Scientist: Our antibody Fv covers an exposed strand near the N-terminus of a betaproteobacterial TusA family sulfurtransferase, along with the neighbouring helix and sheet.

The target is: MIEANLVVDASNKTCPLPVLYAKKALQTLSVNDTLLIICTDLKAEDDLKNFCKKKGHLYVSGELKDDKLFIILKKC

The starting binder is: VH: QVQLVQSGAEVKKPGASVKVSCRASGYILKDDASSWVRQAPGQGLEWMGWIHASLGLTDYSQKLQGRVTMTTDTSTNTVYMELRTLQSDDTAVYYCARGGLRVLNDDDPRGMDVWGQGTTVTVSS VL: DVVMTQSPLSLPVTLGQPASISCRSSQSLLDGDGNNYLNWFQQGPGQSPRRLIYKASNRASGVPDRFSGSGSGTDFTLKISRVEAEDVGVYYCMQSRTFRLTFGGGTKVEIK

Structure prediction before any mutation:
């Protein structure tokens, strides 16, 4: 069961779009809210980890399922 | 014309399962969330869960977790709700509704904007 | 889960007069985007629910302008400026701030 406060569908988007979409989504969230971002570009996982480290957000998890990455981030 | 049409009334015994269908027309069901809401006689609305088939996501109410399963059949543009281990307090009208999942940049007010006609499920011994 | 509390439970009204229904949430429905994720629904006798208000104050398509929503954070109000006979039924608030949606207990509006 995946739980989040907001979903971003970044399917079929490549660098830099998954990170840009995550940044936009986190701006709309409150501190401690979670974001589920769905990606098909496998490089997006490392890009999002780096983005979270740089901006002080938390990379919570990533799961590959049916050729999609389901990534949970937490706004900090 | 956007429409949700549900399957007919059901009478079940305690311990059985029920599977209610909800067929969408006027939009592609798998590209939006579908919610299920029930209403016991004389009671208020109780959200049961939602499913978004294209995103591969589901969420269920804490009360019903473990007893409810929602699925879709994209070939018939239909969503299903199955409730298992029925008891008498599961007697209710069951509604499907379009929406229930917040997605970024969705200014469209699709959060339960279209409702099915309801399906009465009676659980009696 | 977010608990939604409505008052009053029953609201007898006179035709042509205003009506007001309160809804409170156990946590803030205001998000970082400035929106309050609070919805209002009406269910007429023997009917399916229909949505009246979304994001606290936006009327859904086809909803008369005598219906208005207001409030922010944890405290929200639905107002009917001039009650008409077709406004009878049960009104529900619902929060959509979280994935697990929750409804208020309902407010029954009837003509006295």
């Amino acid at each position: 069961m995946i739980e989040a406060n907001l979903v971003v569908d970044a399917s079929n988007k490549t660098c830099p779009l998954p990170v840009l979409y995550a940044k936009k989504a986190l701006q709309t969230l409150s501190v401690n809210d979670t974001l589920l971002i769905i990606c098909t570009d496998l490089k997006a996982e490392d890009d999002l980890k780096n983005f979270c480290k740089k901006k002080g957000h938390l990379y919570v998890s990533g799961e590959l399922k049916d050729d999609k990455l389901f990534i949970i981030l937490k706004k900090c | 014309q956007v429409q949700l049409v549900q399957s007919g009334a059901e009478v079940k015994k305690p311990g059985a399962s029920v599977k209610v269908s909800c067929r969408a027309s006027g939009y592609i069901l798998k590209d939006d969330a579908s919610s299920w809401v029930r209403q016991a006689p004389g009671q208020g609305l109780e959200w049961m869960g939602w499913i978004h088939a294209s995103l591969g996501l589901t969420d269920y109410s804490q009360k019903l977790q473990g007893r409810v399963t929602m699925t879709t059949d994209t070939s018939t543009n239909t969503v299903y709700m199955e409730l298992r281990t029925l008891q008498s307090d599961d007697t209710a009208v069951y509604y499907c509704a379009r929406g229930g999942l917040r997605v970024l940049n969705d200014d469209d007010p699709r959060g339960m904007d279209v409702w099915g006609q309801g399906t009465t499920v009676t659980v009696s011994s | 889960d977010v608990v939604m509390t409505q008052s009053p439970l029953s609201l007898p009204v006179t035709l042509g007069q205003p009506a007001s229904i309160s809804c409170r949430s156990s946590q803030s429905l205001l998000d970082g985007d400035g929106n309050n994720y609070l919805n209002w629904f009406q269910q007429g006798p023997g009917q399916s629910p229909r949505r009246l208000i979304y994001k606290a104050s936006n009327r859904a398509s086809g909803v008369p302008d005598r219906f208005s929503g207001s409030g922010s954070g944890t405290d929200f109000t639905l107002k009917i400026s001039r009650v008409e006979a077709e406004d009878v039924g049960v009104y529900y608030c619902m929060q959509s701030r979280t994935f697990r949606l929750t409804f208020g207990g309902g407010t029954k509006v009837e003509i006295k």

Colleague: All structures and binding outcomes here are computed, not measured. Numbering runs sequentially along each chain, and residues without a chain label are the target's. Each round is compared with the reference, the best design so far.

Scientist: Would heavy-chain L55E with light-chain G32I be preferred over the starting design?

Colleague: No, the reference is predicted to bind better. Heavy-chain L55 in CDR-H2 rests against D9 and I38, where glutamate could meet a like charge. Light-chain G32 in CDR-L1 hydrogen-bonds to the T28 backbone, where isoleucine might strain the loop. The variant has no reliable placement, so these are inferences.

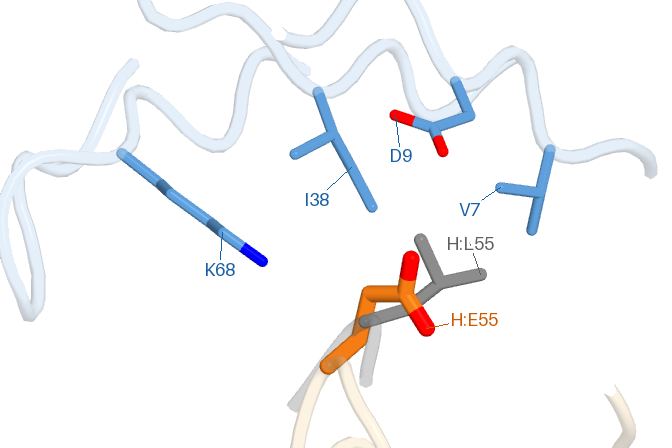
Heavy-chain L55E overlaid on the earlier pose near target D9 and I38, with the old side chain gray, the new orange and target residues blue. Throughout, dashed lines are the polar contacts of just the one model drawn; the description keeps to bonds found in a majority of the models.

Scientist: Predict the outcome of heavy-chain T58D and R102Q on complex formation.

Colleague: It is predicted to be disfavoured. Heavy-chain T58 has no steady contact, but heavy-chain R102 in CDR-H3 lies against L6 and pairs with the V7 backbone. Glutamine may support that pairing less well, though the new pose is too uncertain to tell.

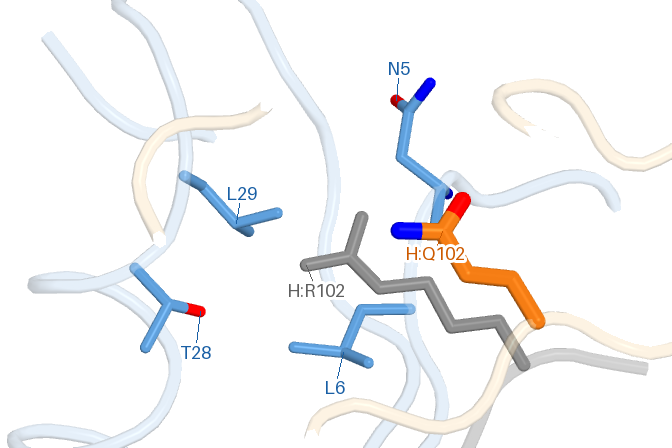
Heavy-chain R102Q overlaid on the earlier pose near target N5 and L6.

Scientist: Would heavy-chain L104W and D106E tighten or loosen the grip?

Colleague: Tighten it greatly, by prediction, and this becomes the reference. Heavy-chain W104 keeps leucine's contacts with L6, V8 and A25 and its backbone bond to V7, while reaching Y21 and K24 on the helix. The broad ring plausibly covers more nonpolar surface between strand and helix. Heavy-chain 106 makes no steady contact either way, but its contribution isn't isolated.

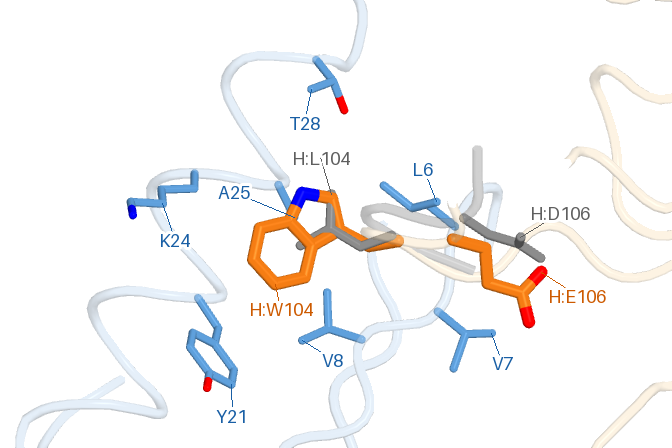
Heavy-chain L104W and D106E, with target L6, V8, Y21, K24 and A25.

Scientist: Following light-chain T98L and F99L, how does the binder compare?

Colleague: It is predicted to bind better, so both carry forward. In CDR-L3, light-chain L99 gives up phenylalanine's contacts with I2 and L6, keeps A4, N5 and V7, and gains a backbone hydrogen bond with A4. Perhaps the smaller side chain lets the backbones approach. Light-chain 98 remains peripheral, while heavy-chain D59 gains a hydrogen bond to the I2 backbone.

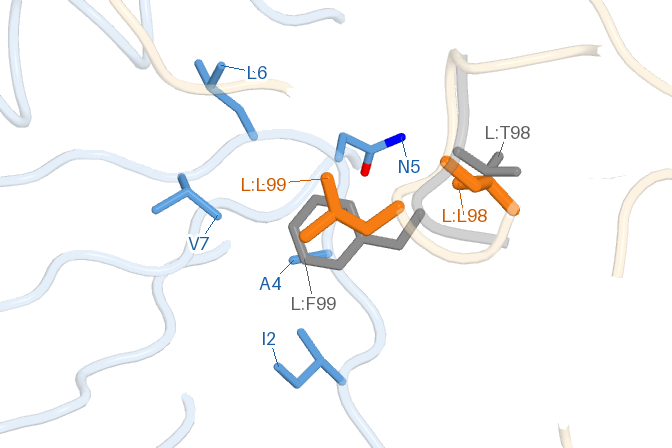
Light-chain T98L and F99L beside target A4, N5 and V7.

Scientist: How do heavy-chain L57E and light-chain G32P look for binding?

Colleague: Poor; predicted binding deteriorates sharply. Heavy-chain L57 sits on a hydrophobic patch of V7, L36, I38 and F70, where burying a charge should be costly. Proline at light-chain 32 lacks glycine's flexibility and backbone NH, possibly upsetting the bond with T28. No dependable pose emerges.

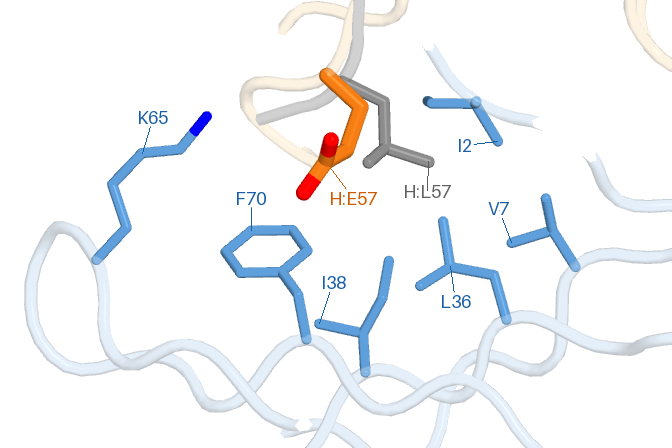
Heavy-chain L57E overlaid on the earlier pose near target V7, L36, I38 and F70.

Scientist: What are heavy-chain G56S and W104E likely to do to binding?

Colleague: Likely diminish it. Heavy-chain S56 adds a hydrogen bond to K68, which glycine only grazes. Heavy-chain E104 keeps the V7 backbone bond but loses Y21 and K24, and puts a charge against L6, V8 and A25. That mismatch may outweigh the new bond.

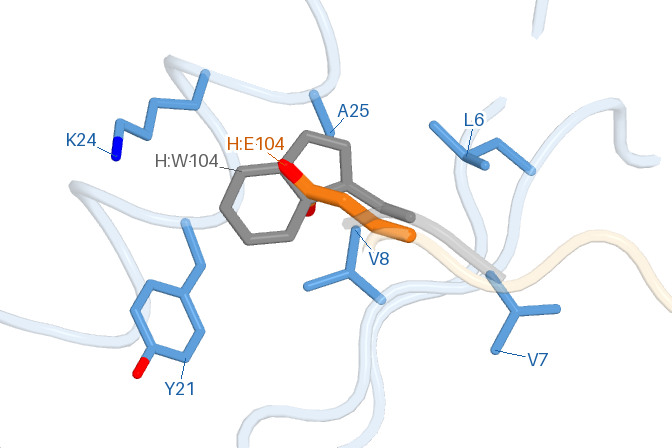
Heavy-chain W104E among target L6, V8, Y21, K24 and A25.

Scientist: Would heavy-chain G56P with R102Y be preferred?

Colleague: No, the reference is predicted to bind far better. Proline could distort CDR-H2 beside K65, K68 and F70, and tyrosine's rigid ring may not fit where arginine lies along L6. The model cannot place the variant confidently, leaving either explanation open.

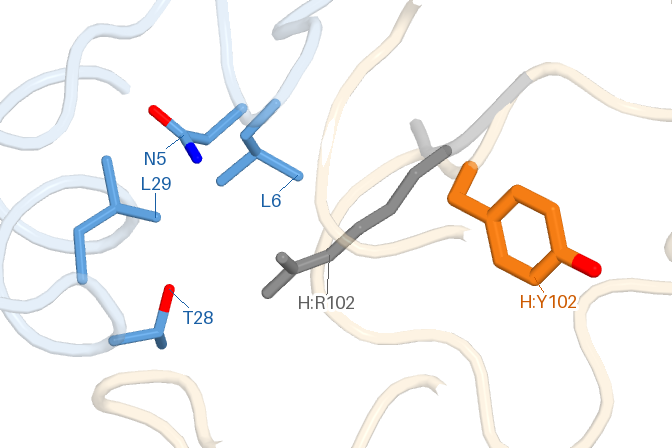
Heavy-chain R102Y overlaid on the earlier pose near target N5 and L6.

Scientist: And complex formation with heavy-chain R102T and light-chain L98R?

Colleague: It is predicted to be strongly disfavoured. Heavy-chain T102 only brushes L6 and V7, losing the backbone pairing. Light-chain R98 gains a salt bridge with target D33, but heavy-chain V103 loses V7, and CDR-L1 loses its T28 backbone bond and L29 contact. One new charge pair apparently cannot compensate.

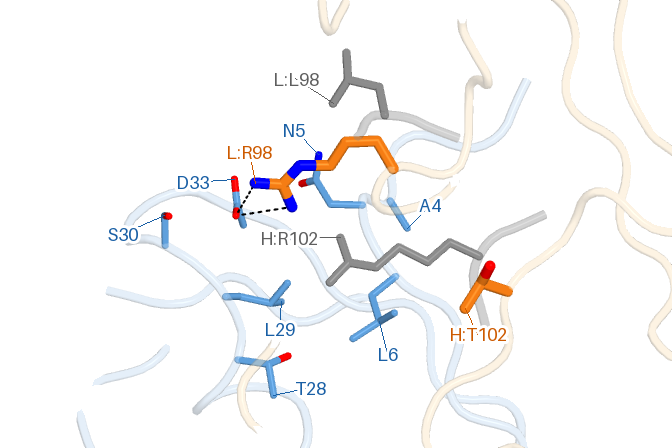
Heavy-chain R102T and light-chain L98R near target L6 and D33.

Scientist: Would heavy-chain W104P and light-chain L99F tighten or loosen the grip?

Colleague: Loosen it considerably, the model predicts. Heavy-chain P104 retains L6 and V8 but loses the helix and the V7 backbone bond, consistent with proline having no NH to donate. Light-chain F99 regains I2 and L6 but forfeits the A4 backbone bond. Two backbone links disappear together.

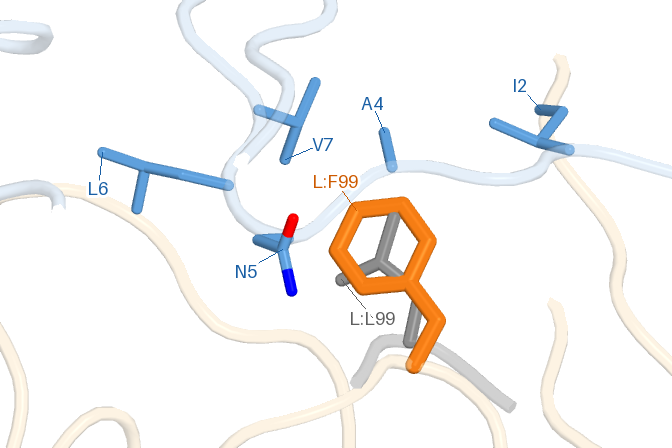
Light-chain L99F beside target I2, A4, L6 and V7.

Scientist: Following heavy-chain V103T and W104F, how does it compare?

Colleague: It is predicted to bind much worse. Heavy-chain F104 keeps all of tryptophan's partners except Y21. Heavy-chain T103 still touches V7, though it brings a hydroxyl to a nonpolar contact, and heavy-chain L101 loses V7. These modest changes don't fully explain so large a drop.

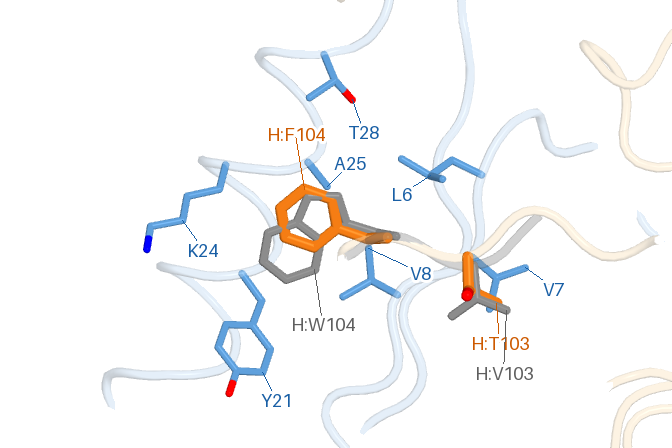
Heavy-chain V103T and W104F near target V7, Y21 and K24.

Scientist: How do heavy-chain H52R and T58E look?

Colleague: Promising: predicted binding improves, making this the reference. Heavy-chain 52 has no steady target contact before or after, and heavy-chain 58 just skims I2 in both. The contacts don't explain the gain; loop shape or longer-range electrostatics might.

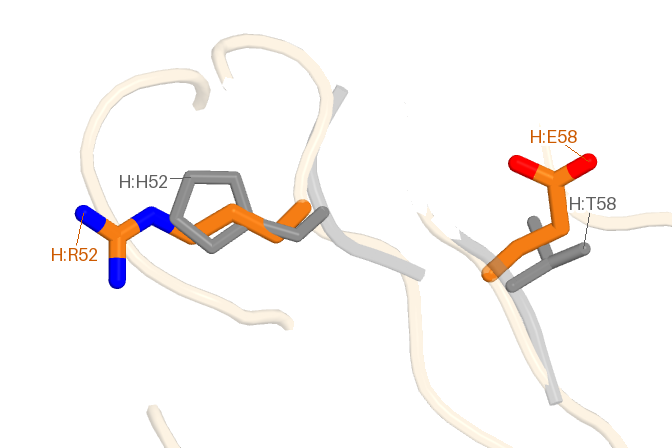
Heavy-chain H52R and T58E, with no target residue close enough to be drawn.

Scientist: What are heavy-chain L55D and R102Y likely to do?

Colleague: Likely diminish binding severely, with no trustworthy pose. Like glutamate earlier, aspartate at heavy-chain 55 would bring negative charge toward D9 and remove leucine's packing on I38. Tyrosine again replaces the arginine along L6, so the effects can't be separated.

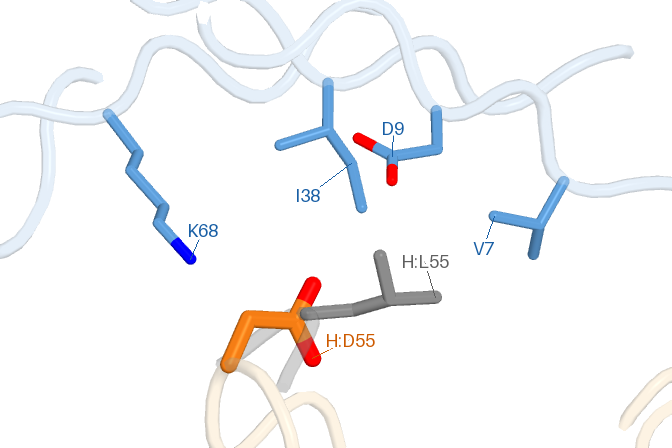
Heavy-chain L55D overlaid on the earlier pose near target D9 and I38.

Scientist: Would heavy-chain R102N with light-chain R100N be preferred?

Colleague: No, predicted binding strongly favours the reference. Heavy-chain R102 lies against L6, and light-chain R100 against M1. Asparagine has neither arginine's long aliphatic stem nor its charge, and either could matter. The variant's position is unresolved.

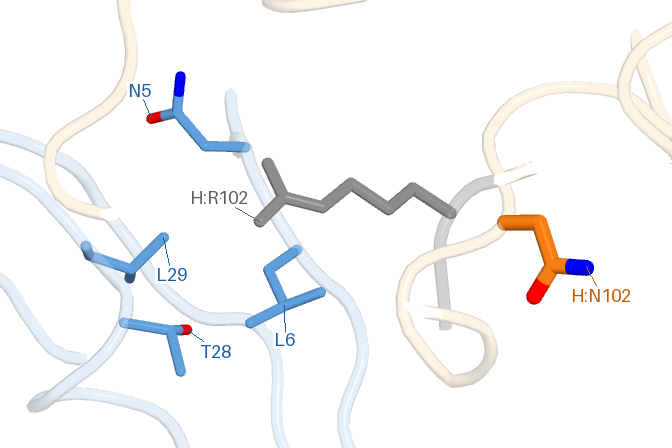
Heavy-chain R102N overlaid on the earlier pose near target N5 and L6.

Scientist: What do light-chain R97N and L99V mean for complex formation?

Colleague: It is predicted to be heavily disfavoured. Light-chain R97 hydrogen-bonds with N5 and S30 and forms a salt bridge with target D33; asparagine loses all of this, perhaps for lack of reach and charge. Light-chain V99 shifts its backbone bond from A4 to N5, and heavy-chain R102 loses its V7 pairing, suggesting the binder slips along the strand.

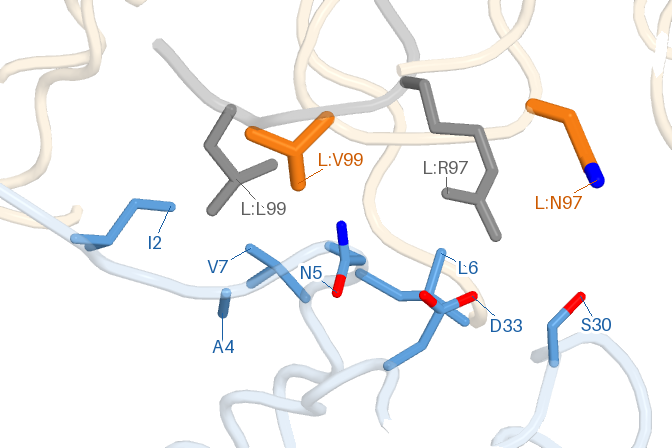
Light-chain R97N and L99V near target A4, N5, S30 and D33.

Scientist: Would heavy-chain L57Y and light-chain L99Y tighten or loosen the grip?

Colleague: The prediction is a much looser grip. Heavy-chain Y57 keeps L36 and F70 but loses V7 and I38. Light-chain Y99 touches E3 and A4, losing N5, V7 and the backbone bond. Both rings may be too bulky to settle against V7 as leucine does.

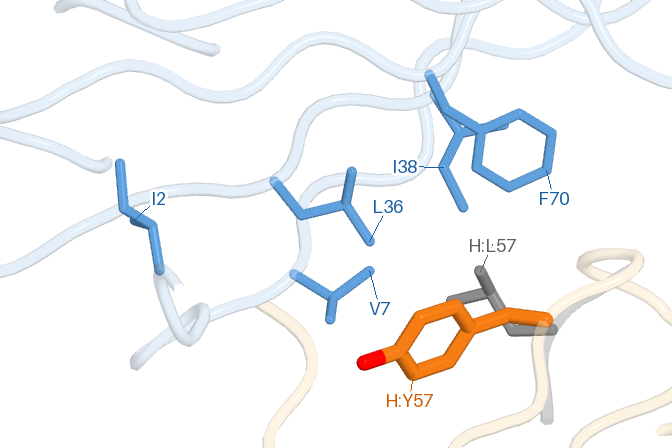
Heavy-chain L57Y near target V7, L36, I38 and F70.

Scientist: Following heavy-chain G56S and P109G, how does the binder compare?

Colleague: It is predicted to bind better, and both are kept. Heavy-chain S56 now rests against K68. Heavy-chain 109 has no steady contact either way, but glycine may let CDR-H3 relax, and heavy-chain R102 gains a hydrogen bond to the N5 backbone. Heavy-chain L57 trades I38 for I2. Since serine also appears in the weaker heavy-chain W104E variant, its own contribution remains uncertain.

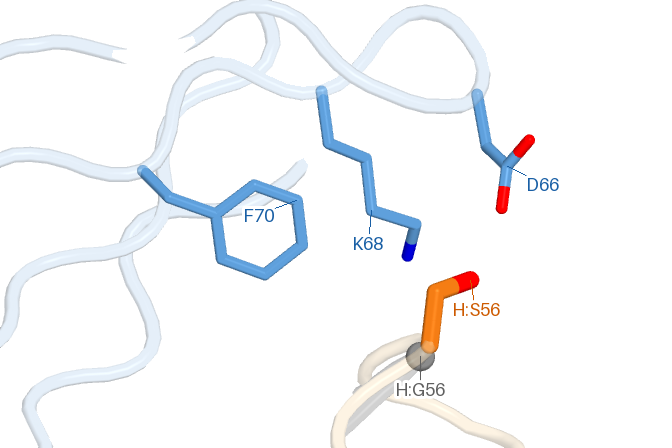
Heavy-chain G56S near target D66, K68 and F70.

Scientist: Which design is best overall?

Colleague: That one, with a confidently modelled interface and far better predicted binding than the start. It carries heavy-chain H52R, G56S, T58E, L104W, D106E and P109G, plus light-chain T98L and F99L. In this complex, heavy-chain E58 forms a salt bridge with K65.

Its sequence is: VH: QVQLVQSGAEVKKPGASVKVSCRASGYILKDDASSWVRQAPGQGLEWMGWIRASLSLEDYSQKLQGRVTMTTDTSTNTVYMELRTLQSDDTAVYYCARGGLRVWNEDDGRGMDVWGQGTTVTVSS VL: DVVMTQSPLSLPVTLGQPASISCRSSQSLLDGDGNNYLNWFQQGPGQSPRRLIYKASNRASGVPDRFSGSGSGTDFTLKISRVEAEDVGVYYCMQSRLLRLTFGGGTKVEIK

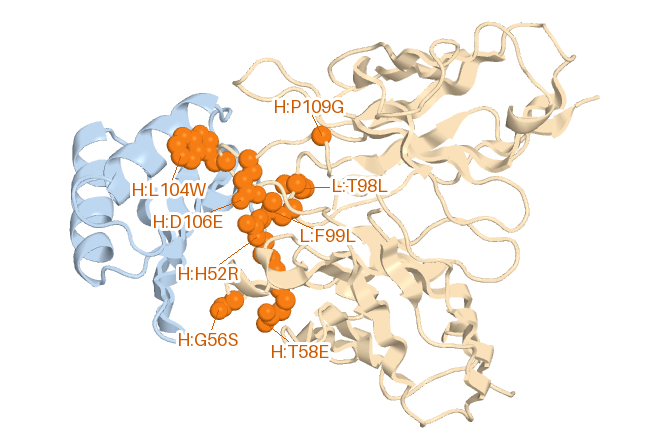
The final complex, with the target pale blue, the binder pale orange and side chains that differ from the start as orange spheres.

Scientist: So what does this target want from a binder?

Colleague: The predictions favour backbone pairing along its exposed strand, with heavy-chain 102 and 104 bonding to V7 and light-chain 99 to A4. They favour tryptophan at heavy-chain 104 to span strand and helix, and nonaromatic hydrophobic side chains around V7: heavy-chain L57 and V103, and light-chain L99. Leucine also suits heavy-chain 55 by I38, as does arginine at heavy-chain 102 along L6 and at light-chain 97 by target D33, with glycine at light-chain 32 beside T28.

Because substitutions come in pairs, individual effects are inferred. Still, the predictions argue against acids at heavy-chain 55, 57 or 104, aromatic rings at heavy-chain 57 or light-chain 99, replacing either of those arginines, and proline where the loops meet the target.